The target is a RICIN domain-containing protein from Streptomyces, or possibly one domain of it. Its site combines an exposed strand edge near the N-terminus, a neighbouring patch of aromatic side chains, and the C-terminal tail. All structures and binding effects described here are computed, not measured.

Target sequence: MCALDAFAYVSFPLKDAHYKILNRNSGKAIDVASGSTSDGANIIQWNDSGAVNQNWRYVEVGDGSFKIVSRHSGKLLDVNNGSTADGASVIQWADNNGANQHRTLVASGNGYYKIKNVKSGKLLSVSGSSTTAGAQLVQTTDTNAAGQLWQVVNVD

Starting design, a 94-residue minibinder: MSEELKKLLEEAFEKIARYAQKHPQKFSEEVVKVGGLEIIFPGGPHVYIKPSKEMEKIESKEELLKILRLLSEEVRKIDPNLADVIDEFIKENQ

Here is the predicted structure of the unmutated complex.
């Protein structure tokens, strides 16, 4: 009875699907810097190129949150040193099932989402509200700013 | 509705959702209601498809495909390419 329930079908995540994640403020994609496959590599915004280091898949944790997994490296969006601080850098890291690697998507209207860290409660953002390619992604307290809003787009 | 028909409907819904997720700006804040089916396209990865309880009473593939044809006609007003996706699904299952 869990397939199409009489009342709703919800399409996310699609099995085996990959997504790009675009910043509302800059229009730029979440990118693993330099296409790195290393733990600790910075997560930045970059011009939407279609490259696999800008593609992500979502893996359900089971509690309503997700792991956001790089198509390129297989590593997860993480927060440097497990920090809960404003401005802490977002990096990729091997899956350790830590709460700082788990995120929820909070709908914010017009197809945009806040991407909230389970450990810190803070939102995926761009350092300094930058619109520049290469700007570092960070976590920040929710101010409902355009730089904290993301569009999730199927790339398959 | 039989399990066979439920699976067919799920396949149709997945094709619709996959297409809409690729084109979120076209499918931002669109709502389509037809034949006991309500589809909400919020512009994000979640596409909500709400079949009515009346659709659970459908027992023939012919009735199901007729609803999908009505849906294709309405969706064509938004994006003819999605309507073509639905039409091809109907053709494959006749």

At the start, the binder's V47 and I49 pair with the target backbone at S11 and Y9, while its first helix lies against target L14 and the tail. Each candidate is built on the best design so far, the parent, and is compared with it. All replacements are in the binder.

The first candidate is K22R+P24V+Q25E+E29S. In the parent, K22 contacts target N154 and D156, and P24 rests on target Q151 and V153. Q25 only grazes target Y112 and Q151, as E29 does target N110. The candidate ranks far lower and is dropped. The model cannot place it reliably, so there are no new contacts to read. Losing the rigid proline may disturb the loop after the first helix, but any of the four could be responsible.

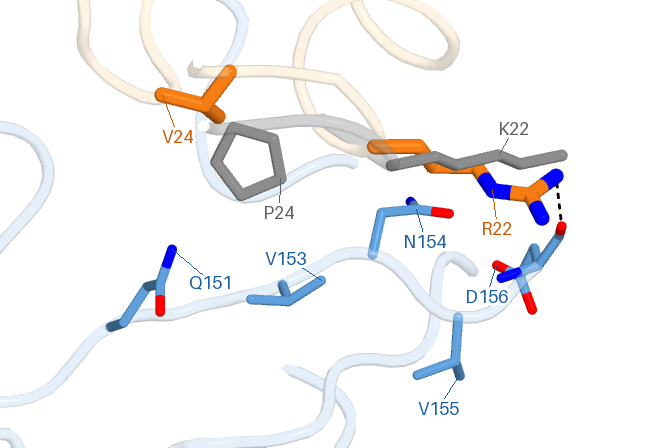
K22R and P24V near target Q151, V153, N154 and D156, with old side chains gray, new ones orange and target residues blue. These views use one predicted model apiece and draw its polar contacts as dashes; the description keeps to bonds found in a majority of the models.

K22Y+P24Q+E56F changes the same lysine and proline, along with E56, which lightly touches target A6. It is much less likely to bind, by the model, and the parent stays. Its placement is uncertain too. Both candidates remove K22 and P24, which casts suspicion on that corner without singling out either residue.

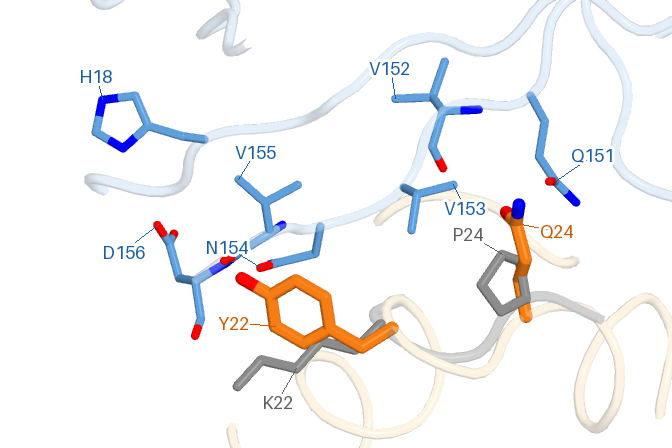
K22Y and P24Q overlaid on the parent's pose, beside target Q151, V153, N154 and D156.

Next comes F13L+Q21H+E29M+P45E. Binder F13 lies on target Y9, Q21 hydrogen-bonds to target S11, Y19 and N154, E29 skims target N110, and P45 sits against target F12, Y113 and V152. The modelled interaction gets far weaker, and the candidate is set aside. No dependable pose emerges. Histidine may be unable to reproduce the glutamine's hydrogen bonds, and glutamate brings charge to a hydrophobic patch, though neither is tested alone.

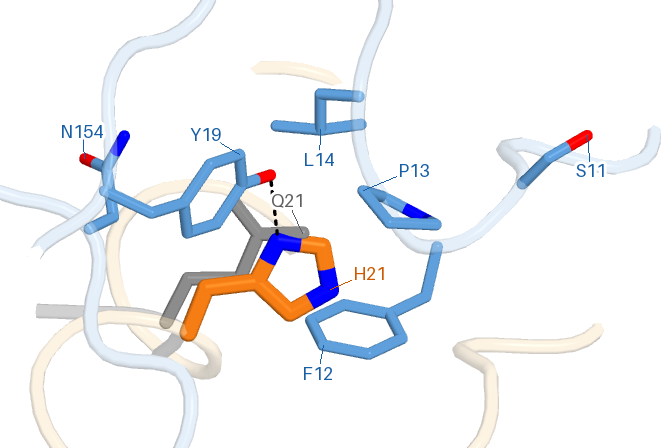
Q21H among target S11, L14, Y19 and N154.

P51V replaces a proline in the binder's third strand that just brushes target D5 and F7. This candidate ranks lower and is not kept. Valine supplies the backbone NH that proline lacks, which could help strand pairing, but the pose is too uncertain to explain the result.

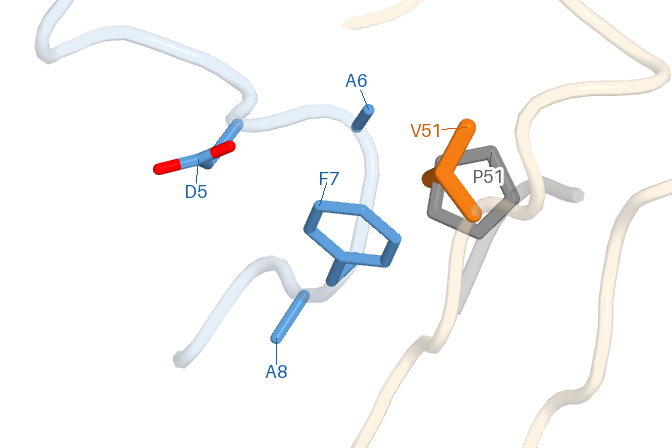
P51V overlaid on the parent's pose, alongside target D5, A6, F7 and A8.

In H46F, the outgoing histidine lies against target F12 and Y113 and hydrogen-bonds to the latter. The modelled interface improves, and this becomes the parent. F46 gives up the hydrogen bond but keeps both neighbours and reaches target L105, suggesting that this patch prefers a nonpolar ring. Elsewhere, binder Q25 and S28 gain contacts with the target's N110–G111 loop, while K22 stops packing on target D156.

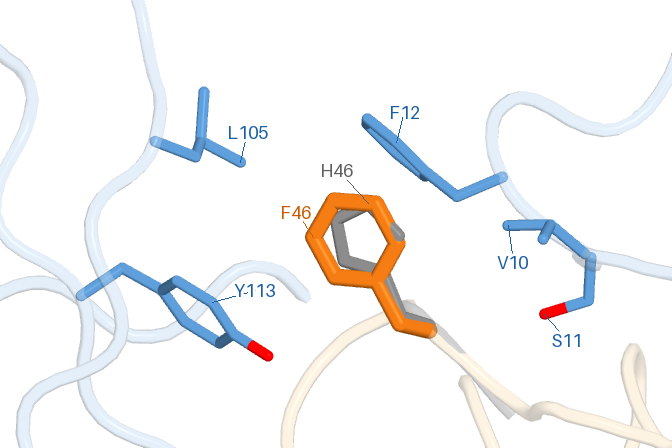
H46F beside target F12, L105 and Y113.

A17F changes a first-helix alanine that makes only glancing contact with target S11 and L14. The result is expected to be a much weaker binder and is discarded. No clear pose is found; perhaps the ring is too large for the space beside the helix.

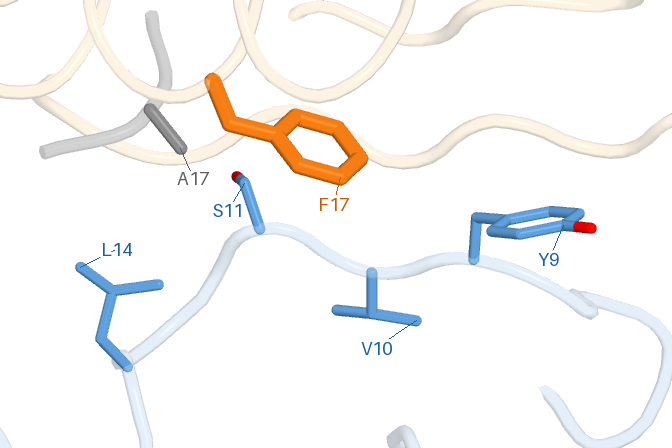
A17F near target Y9, V10, S11 and L14.

P45K+F46G+V47Y+I49V alters the two binder residues on the target's aromatic patch and the two that pair with target S11 and Y9. It ranks far below the parent, which is retained. Without a trustworthy pose the cause is open, but removing the F46 ring and putting a charge next door plausibly spoils the hydrophobic fit.

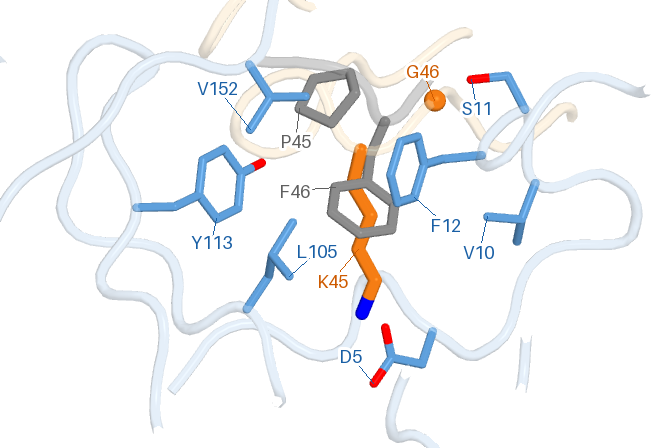
P45K and F46G overlaid on the parent's pose, with target F12, L105, Y113 and V152.

A17S returns to the alanine beside target S11 and L14. By the model, binding becomes far less likely, so alanine stays. Again the binder has no settled position. Serine is scarcely larger, so bulk cannot explain both results here. The position may need a residue that is small, nonpolar and comfortable in a helix.

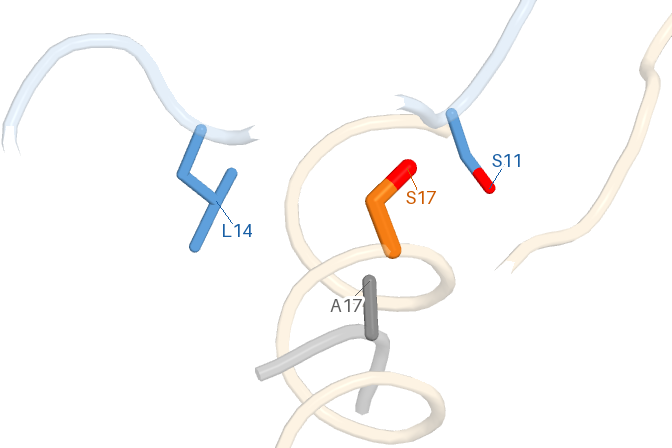
A17S next to target S11 and L14.

In R18K+K22Q+P51V, the parent's R18 touches target L14 and forms a salt bridge with target D156, K22 contacts target N154 and the D156 backbone, and P51 grazes target A8. The modelled interaction gets stronger, and all three replacements carry forward. K18 rests on target L14 and D156 without the salt bridge, and Q22 stays against target N154. V51 now hydrogen-bonds, backbone to backbone, with target A6 and F7, and binder K53 reaches target A6. Longer strand pairing is a likely benefit, yet P51V alone ranked lower on the starting design, so its value appears to depend on context.

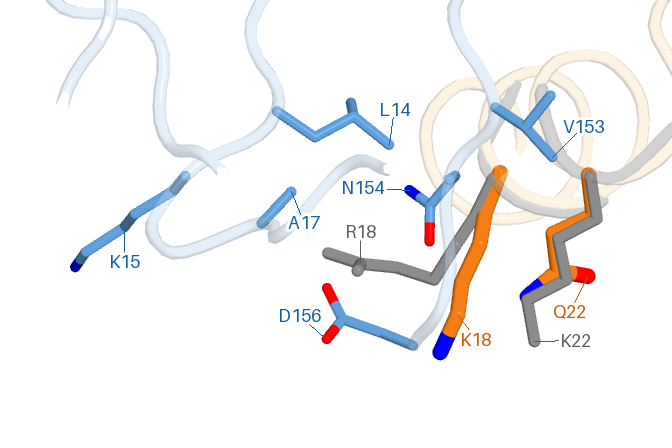
R18K and K22Q near target L14, N154 and D156.

P45V+I49L replaces the proline against target F12, Y113 and V152 and the isoleucine paired with target Y9. Expected to be a stronger binder, it becomes the parent. V45 keeps the proline's contacts, touches target Y19 and adds a hydrogen bond from its backbone to target Y113, while L49 does what isoleucine did. Binder F13, E14 and Q25 also gain contacts. Valine's nonpolar side chain and free NH may suit this patch, although the two replacements are not separated.

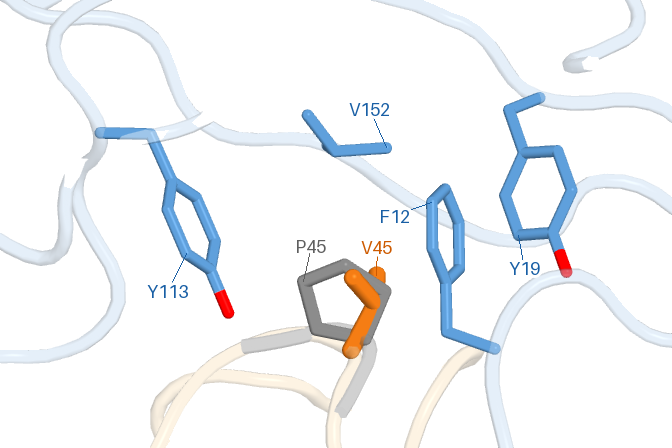
P45V among target F12, Y19, Y113 and V152.

The next candidate is E10K+G35A+S52D+K53Q. Binder E10 lies on target Y9, G35 has no lasting target contact, S52 skirts target L4 to A6, and K53 pairs with the target L4 backbone and touches A6. It ranks higher, and all four are kept. The new residues add no contacts, and Q53 loses the backbone bond. Elsewhere, binder M1 and L9 meet target F7 and K6 hydrogen-bonds to target Y9, while L49 stops packing on that tyrosine. The first helix may be seated better, but no single replacement can take the credit.

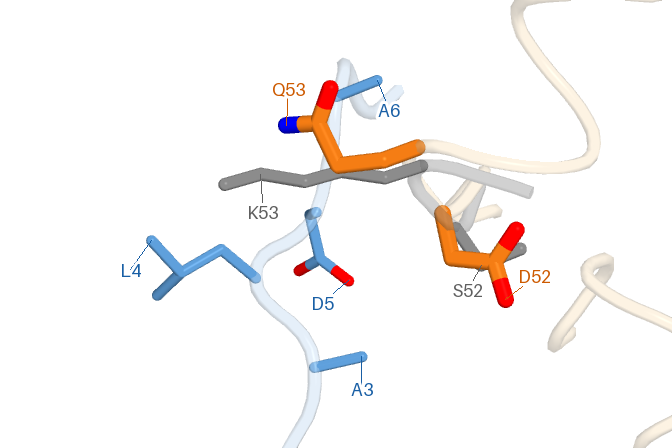
K53Q and S52D beside target L4, D5 and A6.

A17V+L49V+D52N changes the alanine near target S11 and L14, the leucine paired with target Y9, and the aspartate at the fringe of target L4 to A6. The modelled interface deteriorates sharply, leaving the parent in place. No reliable pose is available. A17V is a natural suspect given the earlier results there, though valine at binder position 49 has also appeared in a low-ranking candidate.

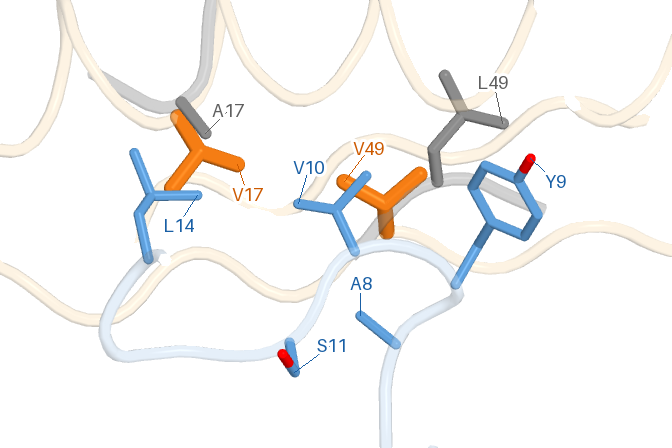
L49V and A17V near target Y9, V10, S11 and L14.

F46P+V47I replaces the ring that contacts target F12, L105 and Y113 and the valine paired with target S11. This candidate is far less likely to bind, by the model, and is dropped. P46 touches only target F12, and I47 keeps the hydrogen bonds to target S11 but no longer packs on it. Binder Q25 also loses contacts with target Y112 and Q151. Uncovering the aromatic patch is probably the main cost.

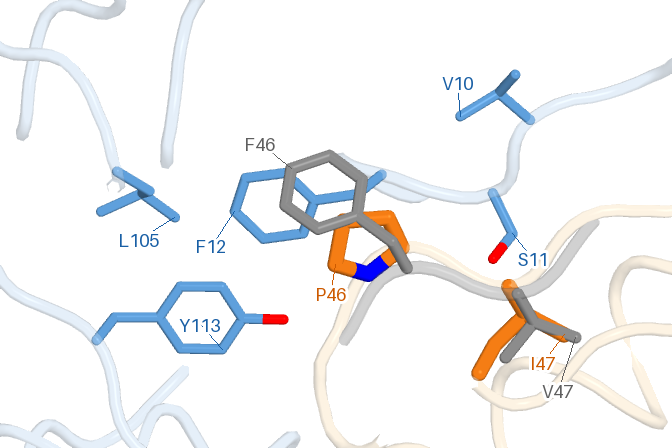
F46P and V47I with target S11, F12, L105 and Y113.

In K10W+Y48L+V51I, the outgoing residues rest on target Y9, V10 and F7, respectively, with V51 also pairing with the target backbone. The modelled interaction gets weaker, so none is adopted. W10 and I51 preserve the old contacts, but L48 hardly reaches target V10. Binder F46 and L49 gain some packing, while E14 and Q25 lose contacts. The shorter side chain at position 48 may be the liability.

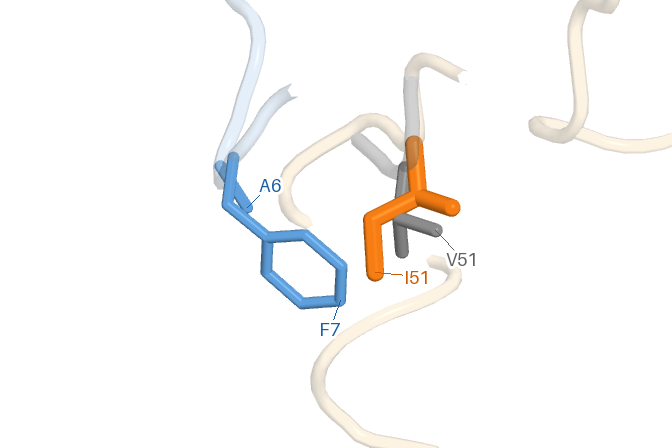
V51I against target A6 and F7.

Q22K+Q53E changes two glutamines, the first contacting target N154 and the D156 backbone, the second resting on target A6. It ranks far lower, and the parent stands. K22 adds packing on target D156, and E53 trades target A6 for packing and a backbone bond with target L4. Meanwhile, binder Q21 loses a hydrogen bond to target S11, Q25 loses one to target Q151, and F46 leaves target L105. Gains at the edges may come at the expense of the centre.

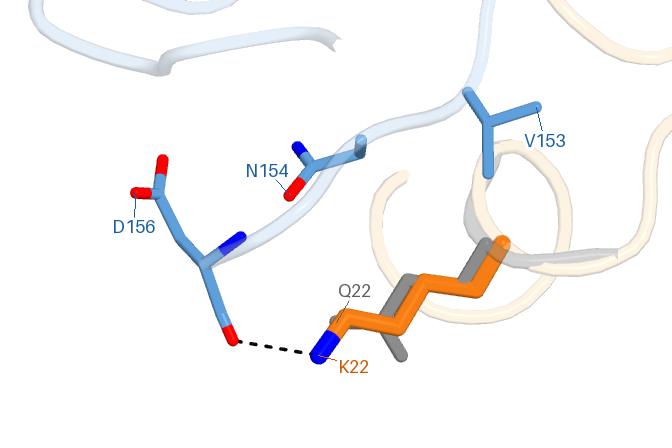
Q22K beside target V153, N154 and D156.

The best design overall is the one formed by E10K+G35A+S52D+K53Q, which also inherits H46F, R18K+K22Q+P51V and P45V+I49L. It ranks far above the start, and its predicted interface is confident.

Final sequence: MSEELKKLLKEAFEKIAKYAQQHPQKFSEEVVKVAGLEIIFPGGVFVYLKVDQEMEKIESKEELLKILRLLSEEVRKIDPNLADVIDEFIKENQ

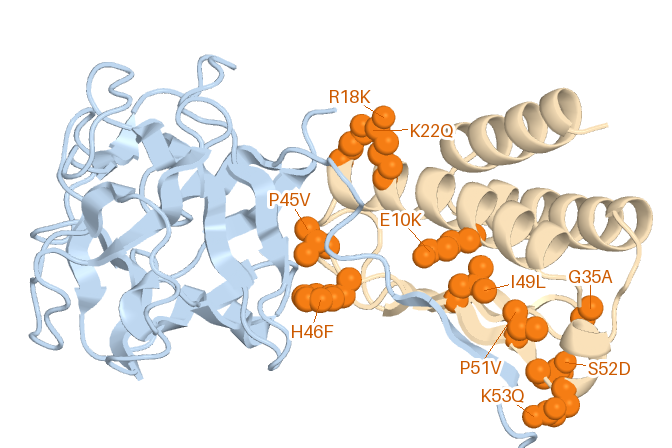
The whole final complex, with the target pale blue, the binder pale orange and side chains that differ from the start as orange spheres.

For this target, the predictions favor a binder that pairs with the exposed strand edge, using V47, L49 and V51 to meet the target backbone at S11, Y9, F7 and A6, with Y48 covering target V10. They favor nonpolar side chains on the patch around target F12, L105, Y113 and V152: valine at binder position 45 and, supported by a single replacement, phenylalanine at 46. On the first helix, the preferred design has F13 over target Y9, alanine at 17, and Q21 hydrogen-bonding to target S11, Y19 and N154. Binder Q22, P24 and Q25 hold the target's tail and the region around its Y112.

The predictions argue most directly against a bulky or polar replacement for binder A17. With less certainty, because these changes come in groups, they also disfavor charge at binder position 45, removing the ring at 46 or 48, valine at 49, and replacing Q21 or P24.